The starting design is a 63-residue minibinder aimed at ferrous iron transport protein A from Celerinatantimonas. It has no well-defined position on the target. All structures and binding effects here come from computation, not measurement.

Target sequence: MTNQATQTGAPQTIKQMQLGNQAVIIKINGTFQQIQRIQMLGLRKGGHIKVVHGPGRRGAVVQSGGARIALGKEIIEQIEVTPINVQEDQTR

Starting binder: MITFDNEDDFYDFIVEQLYKEDIPDFLYPLESVFSLVKESKKSRIYAYRDKNGNEFYFELKNQ

This is the structural model for those sequences.
Amino acid sequence: MTNQATQTGAPQTIKQMQLGNQAVIIKINGTFQQIQRIQMLGLRKGGHIKVVHGPGRRGAVVQSGGARIALGKEIIEQIEVTPINVQEDQTR
Amino acid sequence: MITFDNEDDFYDFIVEQLYKEDIPDFLYPLESVFSLVKESKKSRIYAYRDKNGNEFYFELKNQ
């Protein structure tokens, strides 16, 4: 065991994630109204997300808690995250 | 009604439809874009209503 499976990766945006990746939100950029809309959907600093579709030129779909949220191409550039590594031994 | 056998094709369709609305900063929970109309053990049926009031129905198989 050598890894901390935590939010310690380099900062990136949702656009830079790959399908199936999980991450923690560290910063939300945009206008006040955009930030408010993002936060009202449960996407806030410290929140966990998983990419369930995309990201692509048109956007992505992420899962946050029990909800799936469609994000446009501009939104996926505005949400900064740190990746979560979920590799684990299976000897539990 | 359009039927999808997997979530990837369904989500790709949703994202493409939202871009047809010319909203590059869209931010919608799927329930606000597509309404769940019927749920069964085999599939879920969703409805989408565009800006003109037209309704479309989509089936996503659970398997």

Each variant makes one or more swaps in the parent, meaning the best design so far, and is compared with it. Swaps are always in the binder.

With Y11Q in the first helix and L27F in the second strand, the predicted interface is worse than the parent's. Neither design settles into a reliable pose, so contacts cannot explain the difference. The starting design remains the parent.

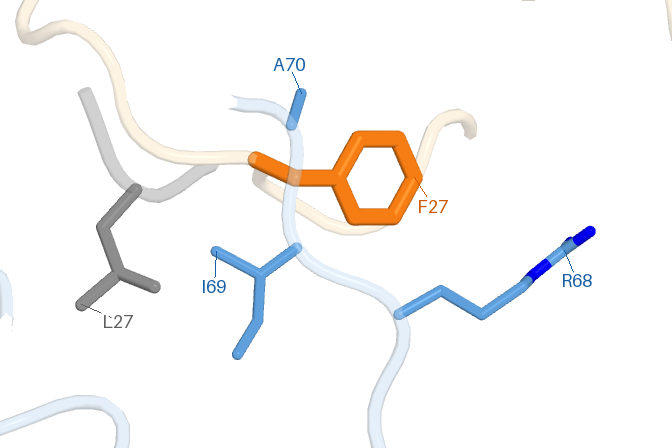
L27F near target R68, I69 and A70, with the old binder laid onto the new pose, the old side chain gray, the new one orange and target residues blue. Dashes in these pictures mark polar contacts in a single prediction; the description keeps to bonds found in a majority of the models.

For L27I, the predicted effect on binding is favorable. A defined pose appears, in which I27 rests against target R37, I38 and I75 and makes a backbone hydrogen bond to R37. Isoleucine is hydrophobic and suits strands, which may help here, though the unplaced parent allows no direct comparison. This variant becomes the parent.

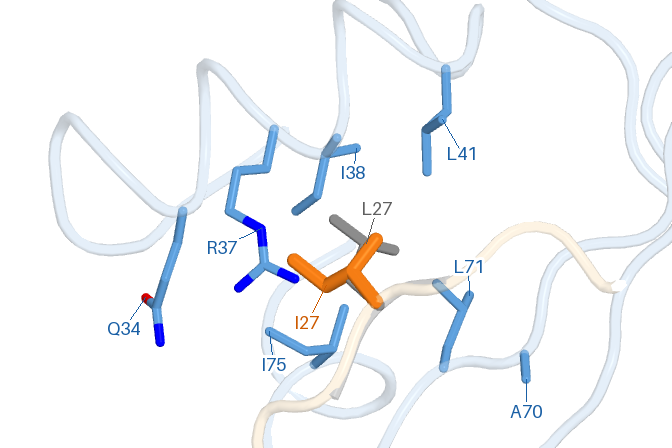
L27I among target Q34, R37, I38, L41 and I75.

The outcome of D8K and F26S is a loss in modelled engagement. In the parent, D8 makes a backbone hydrogen bond to target H53, while the loop residue F26 lies against target A70, L71 and G72. The variant has no dependable pose. Reversing a charge or removing a large nonpolar ring could each be responsible, and both swaps are dropped.

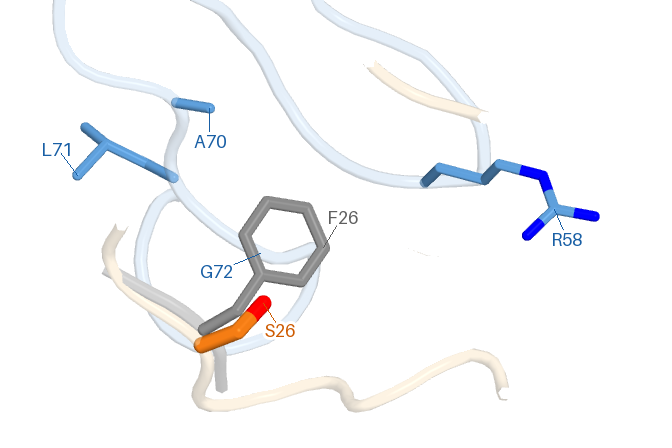
F26S beside target R58, A70, L71 and G72.

In silico, E16D, E31S and F34Y should raise affinity. On the helix, E16 only grazed target R58, whereas the shorter D16 packs against it and forms a salt bridge. Loop positions 31 and 34 make no lasting contact, and binder L30 gains packing on target V61. The salt bridge is a plausible cause, though it is not tested alone. All three swaps carry forward.

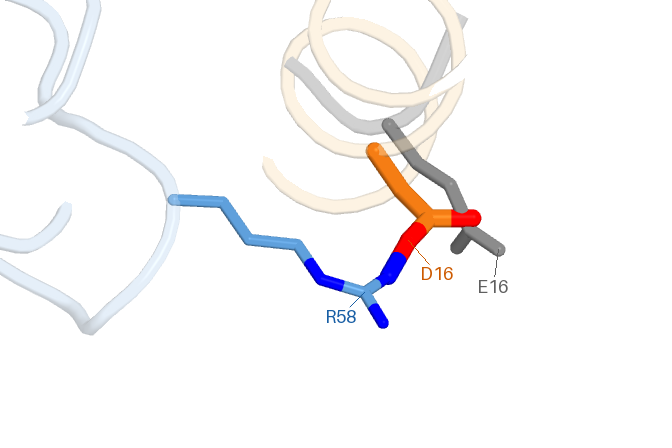
E16D next to target R58.

With I27A, P29R and E39K, the predicted interface is about equal to the parent's. A27 gives up isoleucine's packing and only brushes the target. R29 lies against target L41 as proline did, and position 39 stays out of contact. The contacts do not explain why losing that packing costs so little. The parent stands.

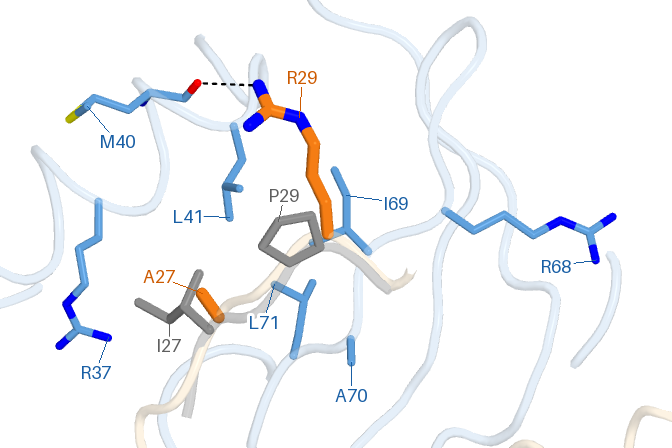
I27A and P29R near target R37, L41, A70 and L71.

For D12S, P24D and F26L, the predicted effect on binding is strongly unfavorable. S12 still hydrogen-bonds to target H53 but no longer packs on it. D24 keeps its backbone bonds and gains a salt bridge to target K73, while L26 loses the ring's packing on target A70, L71 and G72. Binder D8, Y11 and V15 lose contacts too. One new charge pair apparently cannot offset such widespread loosening, and the variant is discarded.

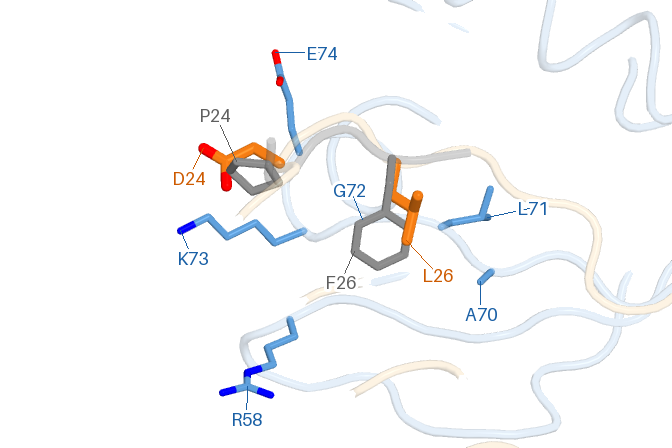
P24D and F26L alongside target A70, L71, G72, K73 and E74.

The outcome of I23G and F56K is an improvement in modelled engagement. Neither position, one in a loop and one in the fifth strand, steadily touches the target before or after. Elsewhere, binder D25 loses a hydrogen bond to target Q34, and binder K20 approaches the like-charged target R58. These contacts do not account for the gain. This variant is the new parent.

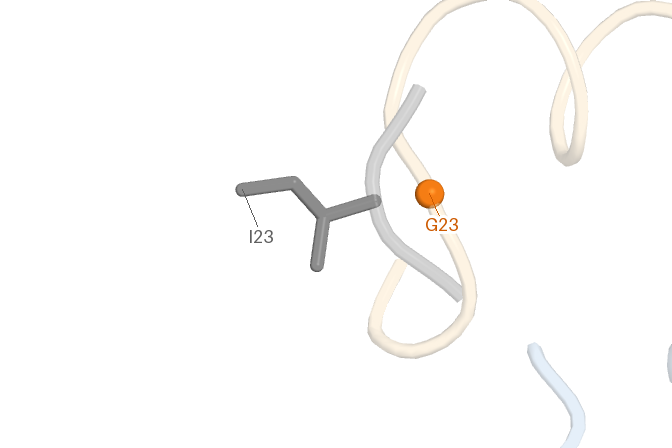
I23G, with no target residue close enough to draw.

In silico, D8N, P29A and L30E should lower affinity. N8 keeps one hydrogen bond to target H53 but loses the backbone one, and A29 hardly reaches target L41. E30 keeps leucine's backbone pairing and packing with target R68, but loses target V61 and forms no salt bridge. Thinner nonpolar contact may be the cost. The parent is kept.

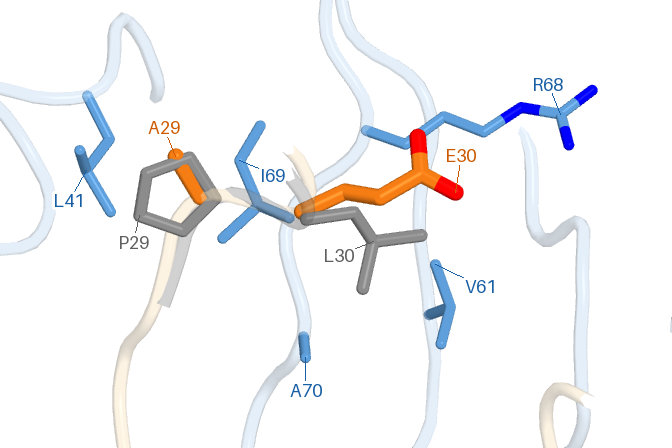
L30E and P29A near target L41, V61 and R68.

With Y11L and P29L, the predicted interface roughly matches the parent's. Y11 packs on target H53 and V61 and hydrogen-bonds to target R68, while leucine retains only H53. L29 still covers target L41. New packing by binder P24, I27 and L30 may compensate, and the parent is unchanged.

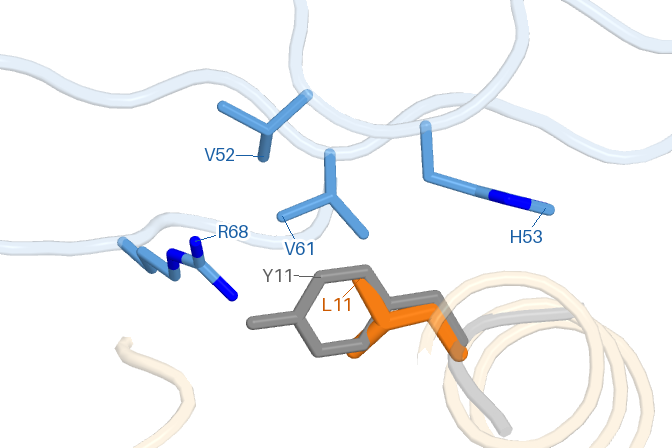
Y11L near target V52, H53, V61 and R68.

For D8N, Y11T and F26M, the predicted effect on binding is about neutral. N8 and T11 each keep a reduced hold on target H53. M26 reproduces phenylalanine's contacts with target A70, L71 and G72, suggesting that a long, flexible nonpolar side chain can stand in for the ring. The swaps are not adopted.

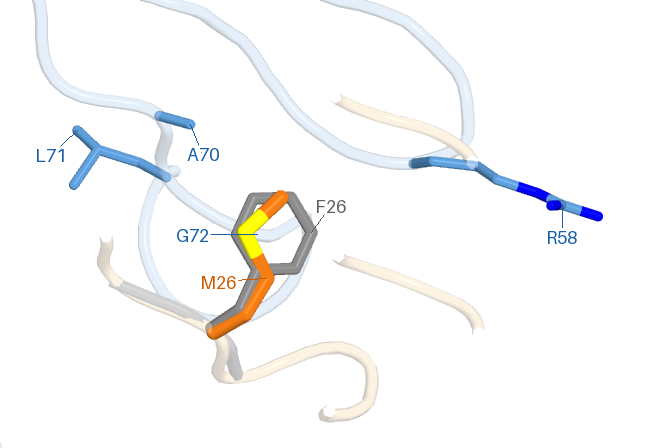
F26M beside target A70, L71 and G72.

The outcome of D16N, L18T and Y19S, all on the helix, is a large loss in modelled engagement. N16 trades the salt bridge to target R58 for a hydrogen bond. S19 still touches R58 but lacks tyrosine's reach to target K73, and T18 loses a faint contact with target A70. Removing charge and bulk together around R58 probably hurts, so the parent stays.

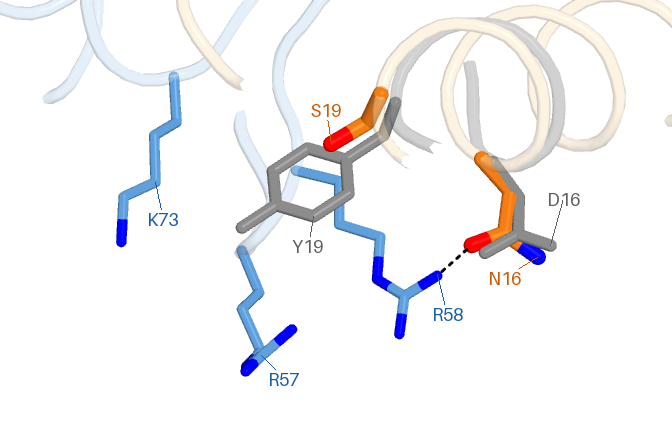
D16N and Y19S near target R57, R58 and K73.

In silico, V15I, D25E and Y28R should leave affinity about the same. I15 extends valine's packing from target R58 and G59 to A60 and V61, although binder L30 loses V61. D25 sat near the like-charged target E74; E25 packs on it and hydrogen-bonds to target Q34. R28 keeps the backbone pairing with target A70, which needs no particular side chain. Nothing carries forward.

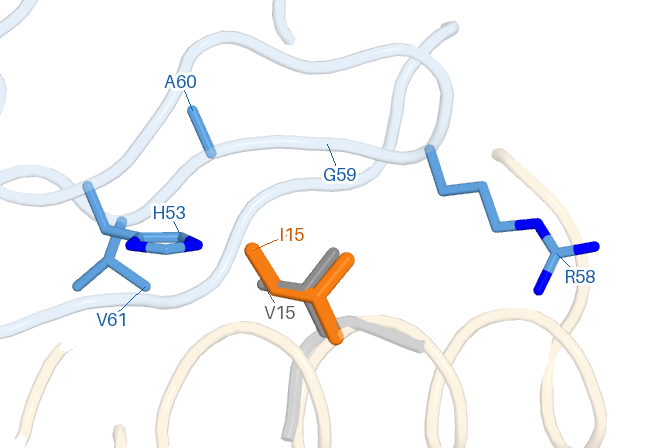
V15I against target R58, G59, A60 and V61.

With I27L and Y28F, the predicted interface is on a par with the parent's. L27 packs on target R37, I38 and I75 and adds L41, though it lacks the backbone bond to R37. F28 still pairs with target A70. Leucine is the starting residue, so isoleucine's earlier advantage seems to depend on the surrounding sequence. The parent is retained.

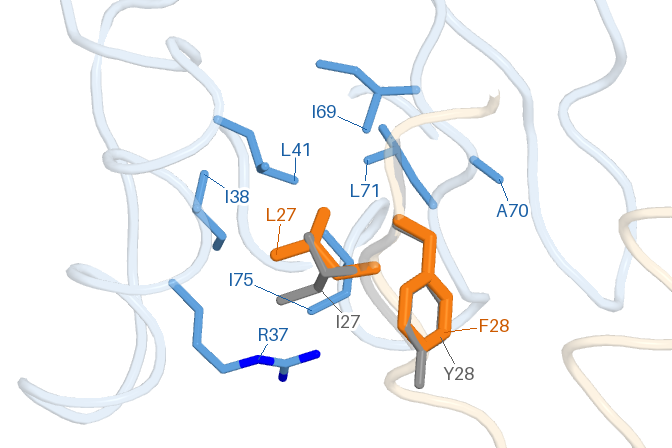
I27L and Y28F near target R37, I38, L41, A70 and I75.

For Y11L and P29Y, the predicted effect on binding is negligible. L11 again keeps only target H53. Y29 spreads over target L41, A67 and I69 and hydrogen-bonds to the backbone of L41, while binder D25 gains a salt bridge to target R37. Gains and losses may cancel, and the parent stands.

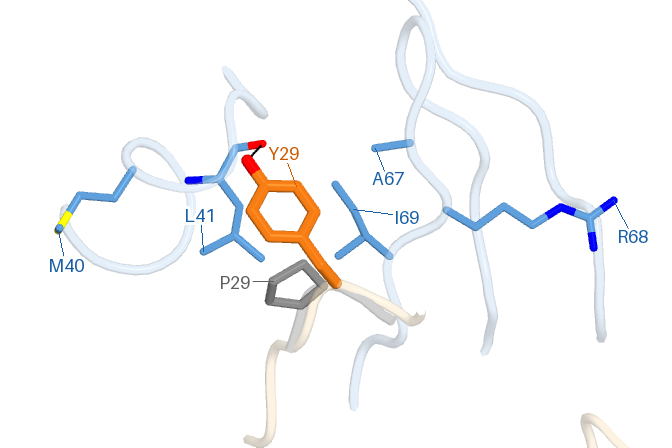
P29Y beside target L41, A67 and I69.

The outcome of D25G is essentially no change in modelled engagement. Glycine removes a negative charge near target E74 and only skims the surface, while binder D12 loses a hydrogen bond to target H53. Any repulsion from E74 seems minor. D25 stays.

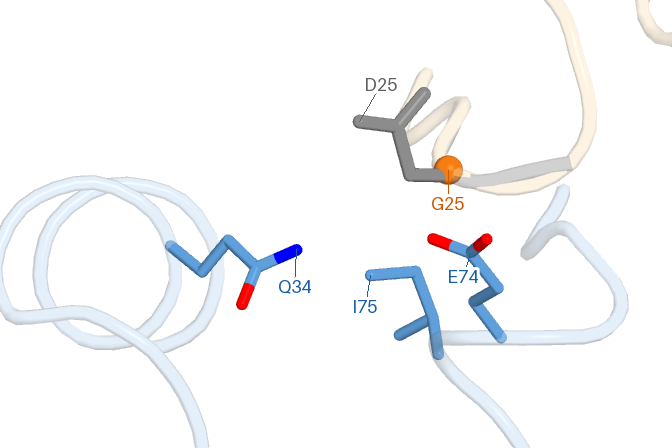
D25G near target Q34, E74 and I75.

In silico, D8S, Y19F and F26Y should lower affinity. S8 loses both hydrogen bonds to target H53. F19 trades packing on target R58 and K73 for A70 and a backbone bond to R58. Y26 keeps the ring's contacts and adds a hydrogen bond to the backbone of R58, but binder V15 and L30 lose packing. A loosened helix may be to blame, and the parent remains.

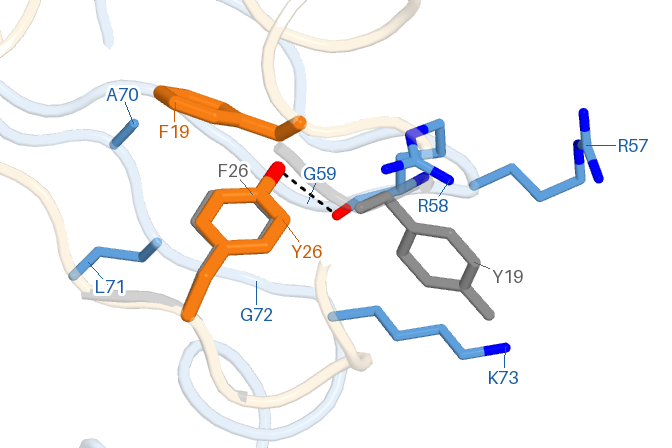
F26Y and Y19F near target R58, A70, L71, G72 and K73.

With R44K and F58L, in the fourth and fifth strands, the predicted interface is better than the parent's. Neither position has a steady target contact, and binder L30 loses its packing on target V61, so the contacts leave this gain unexplained. Both swaps are kept.

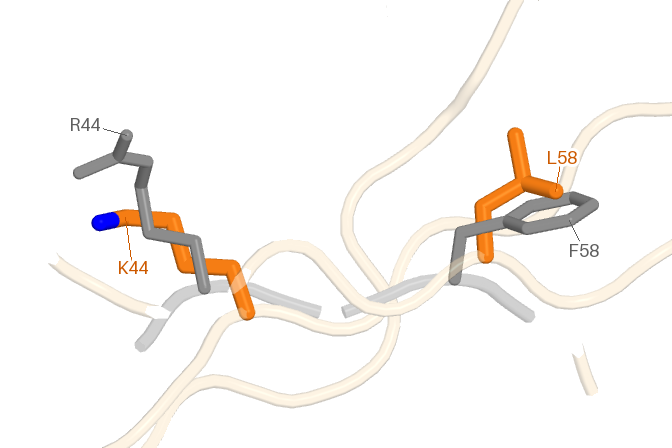
R44K and F58L, with no target residue close enough to draw.

That variant is the best design overall, carrying E16D, I23G, L27I, E31S, F34Y, R44K, F56K and F58L. It has a confidently modelled interface and is predicted to bind far better than the start.

Final binder: MITFDNEDDFYDFIVDQLYKEDGPDFIYPLSSVYSLVKESKKSKIYAYRDKNGNEKYLELKNQ

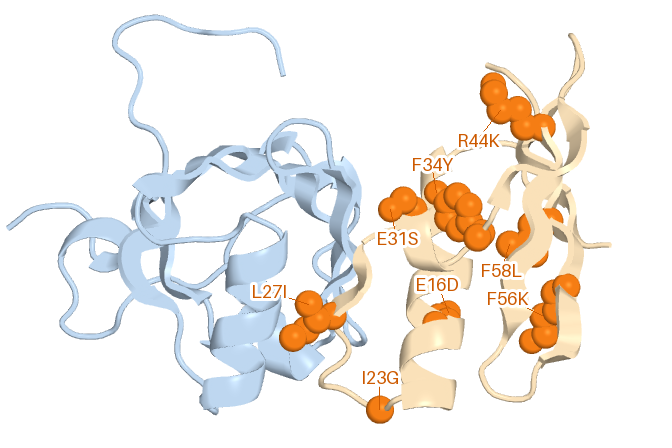
The whole final complex, with the target pale blue, the binder pale orange and side chains that differ from the start as orange spheres.

The predictions favor a binder that grips this target in two ways. First, binder positions 24, 26, 28 and 30 pair their backbone with the target stretch from R68 to E74. Position 26 appears to want phenylalanine or methionine over target A70, L71 and G72. Isoleucine or leucine at 27 covers target R37, I38 and I75, while positions 25, 28 and 29 accept varied side chains.

Second, the binder's helix lies across target H53, R58 and V61. The predictions favor a hydrogen-bonding residue such as aspartate at 8 for H53, valine or isoleucine at 15, and aspartate at 16 with tyrosine at 19 around R58. Binder E7 and Y11 reach target R68, though Y11 seems replaceable.

The changes to avoid, all inferred from combined swaps, are serine or leucine at 26, lysine or serine at 8, glutamate at 30, and stripping charge and bulk from 16 and 19. Positions outside the interface also deserve attention, since some predicted gains arise there without any direct contact.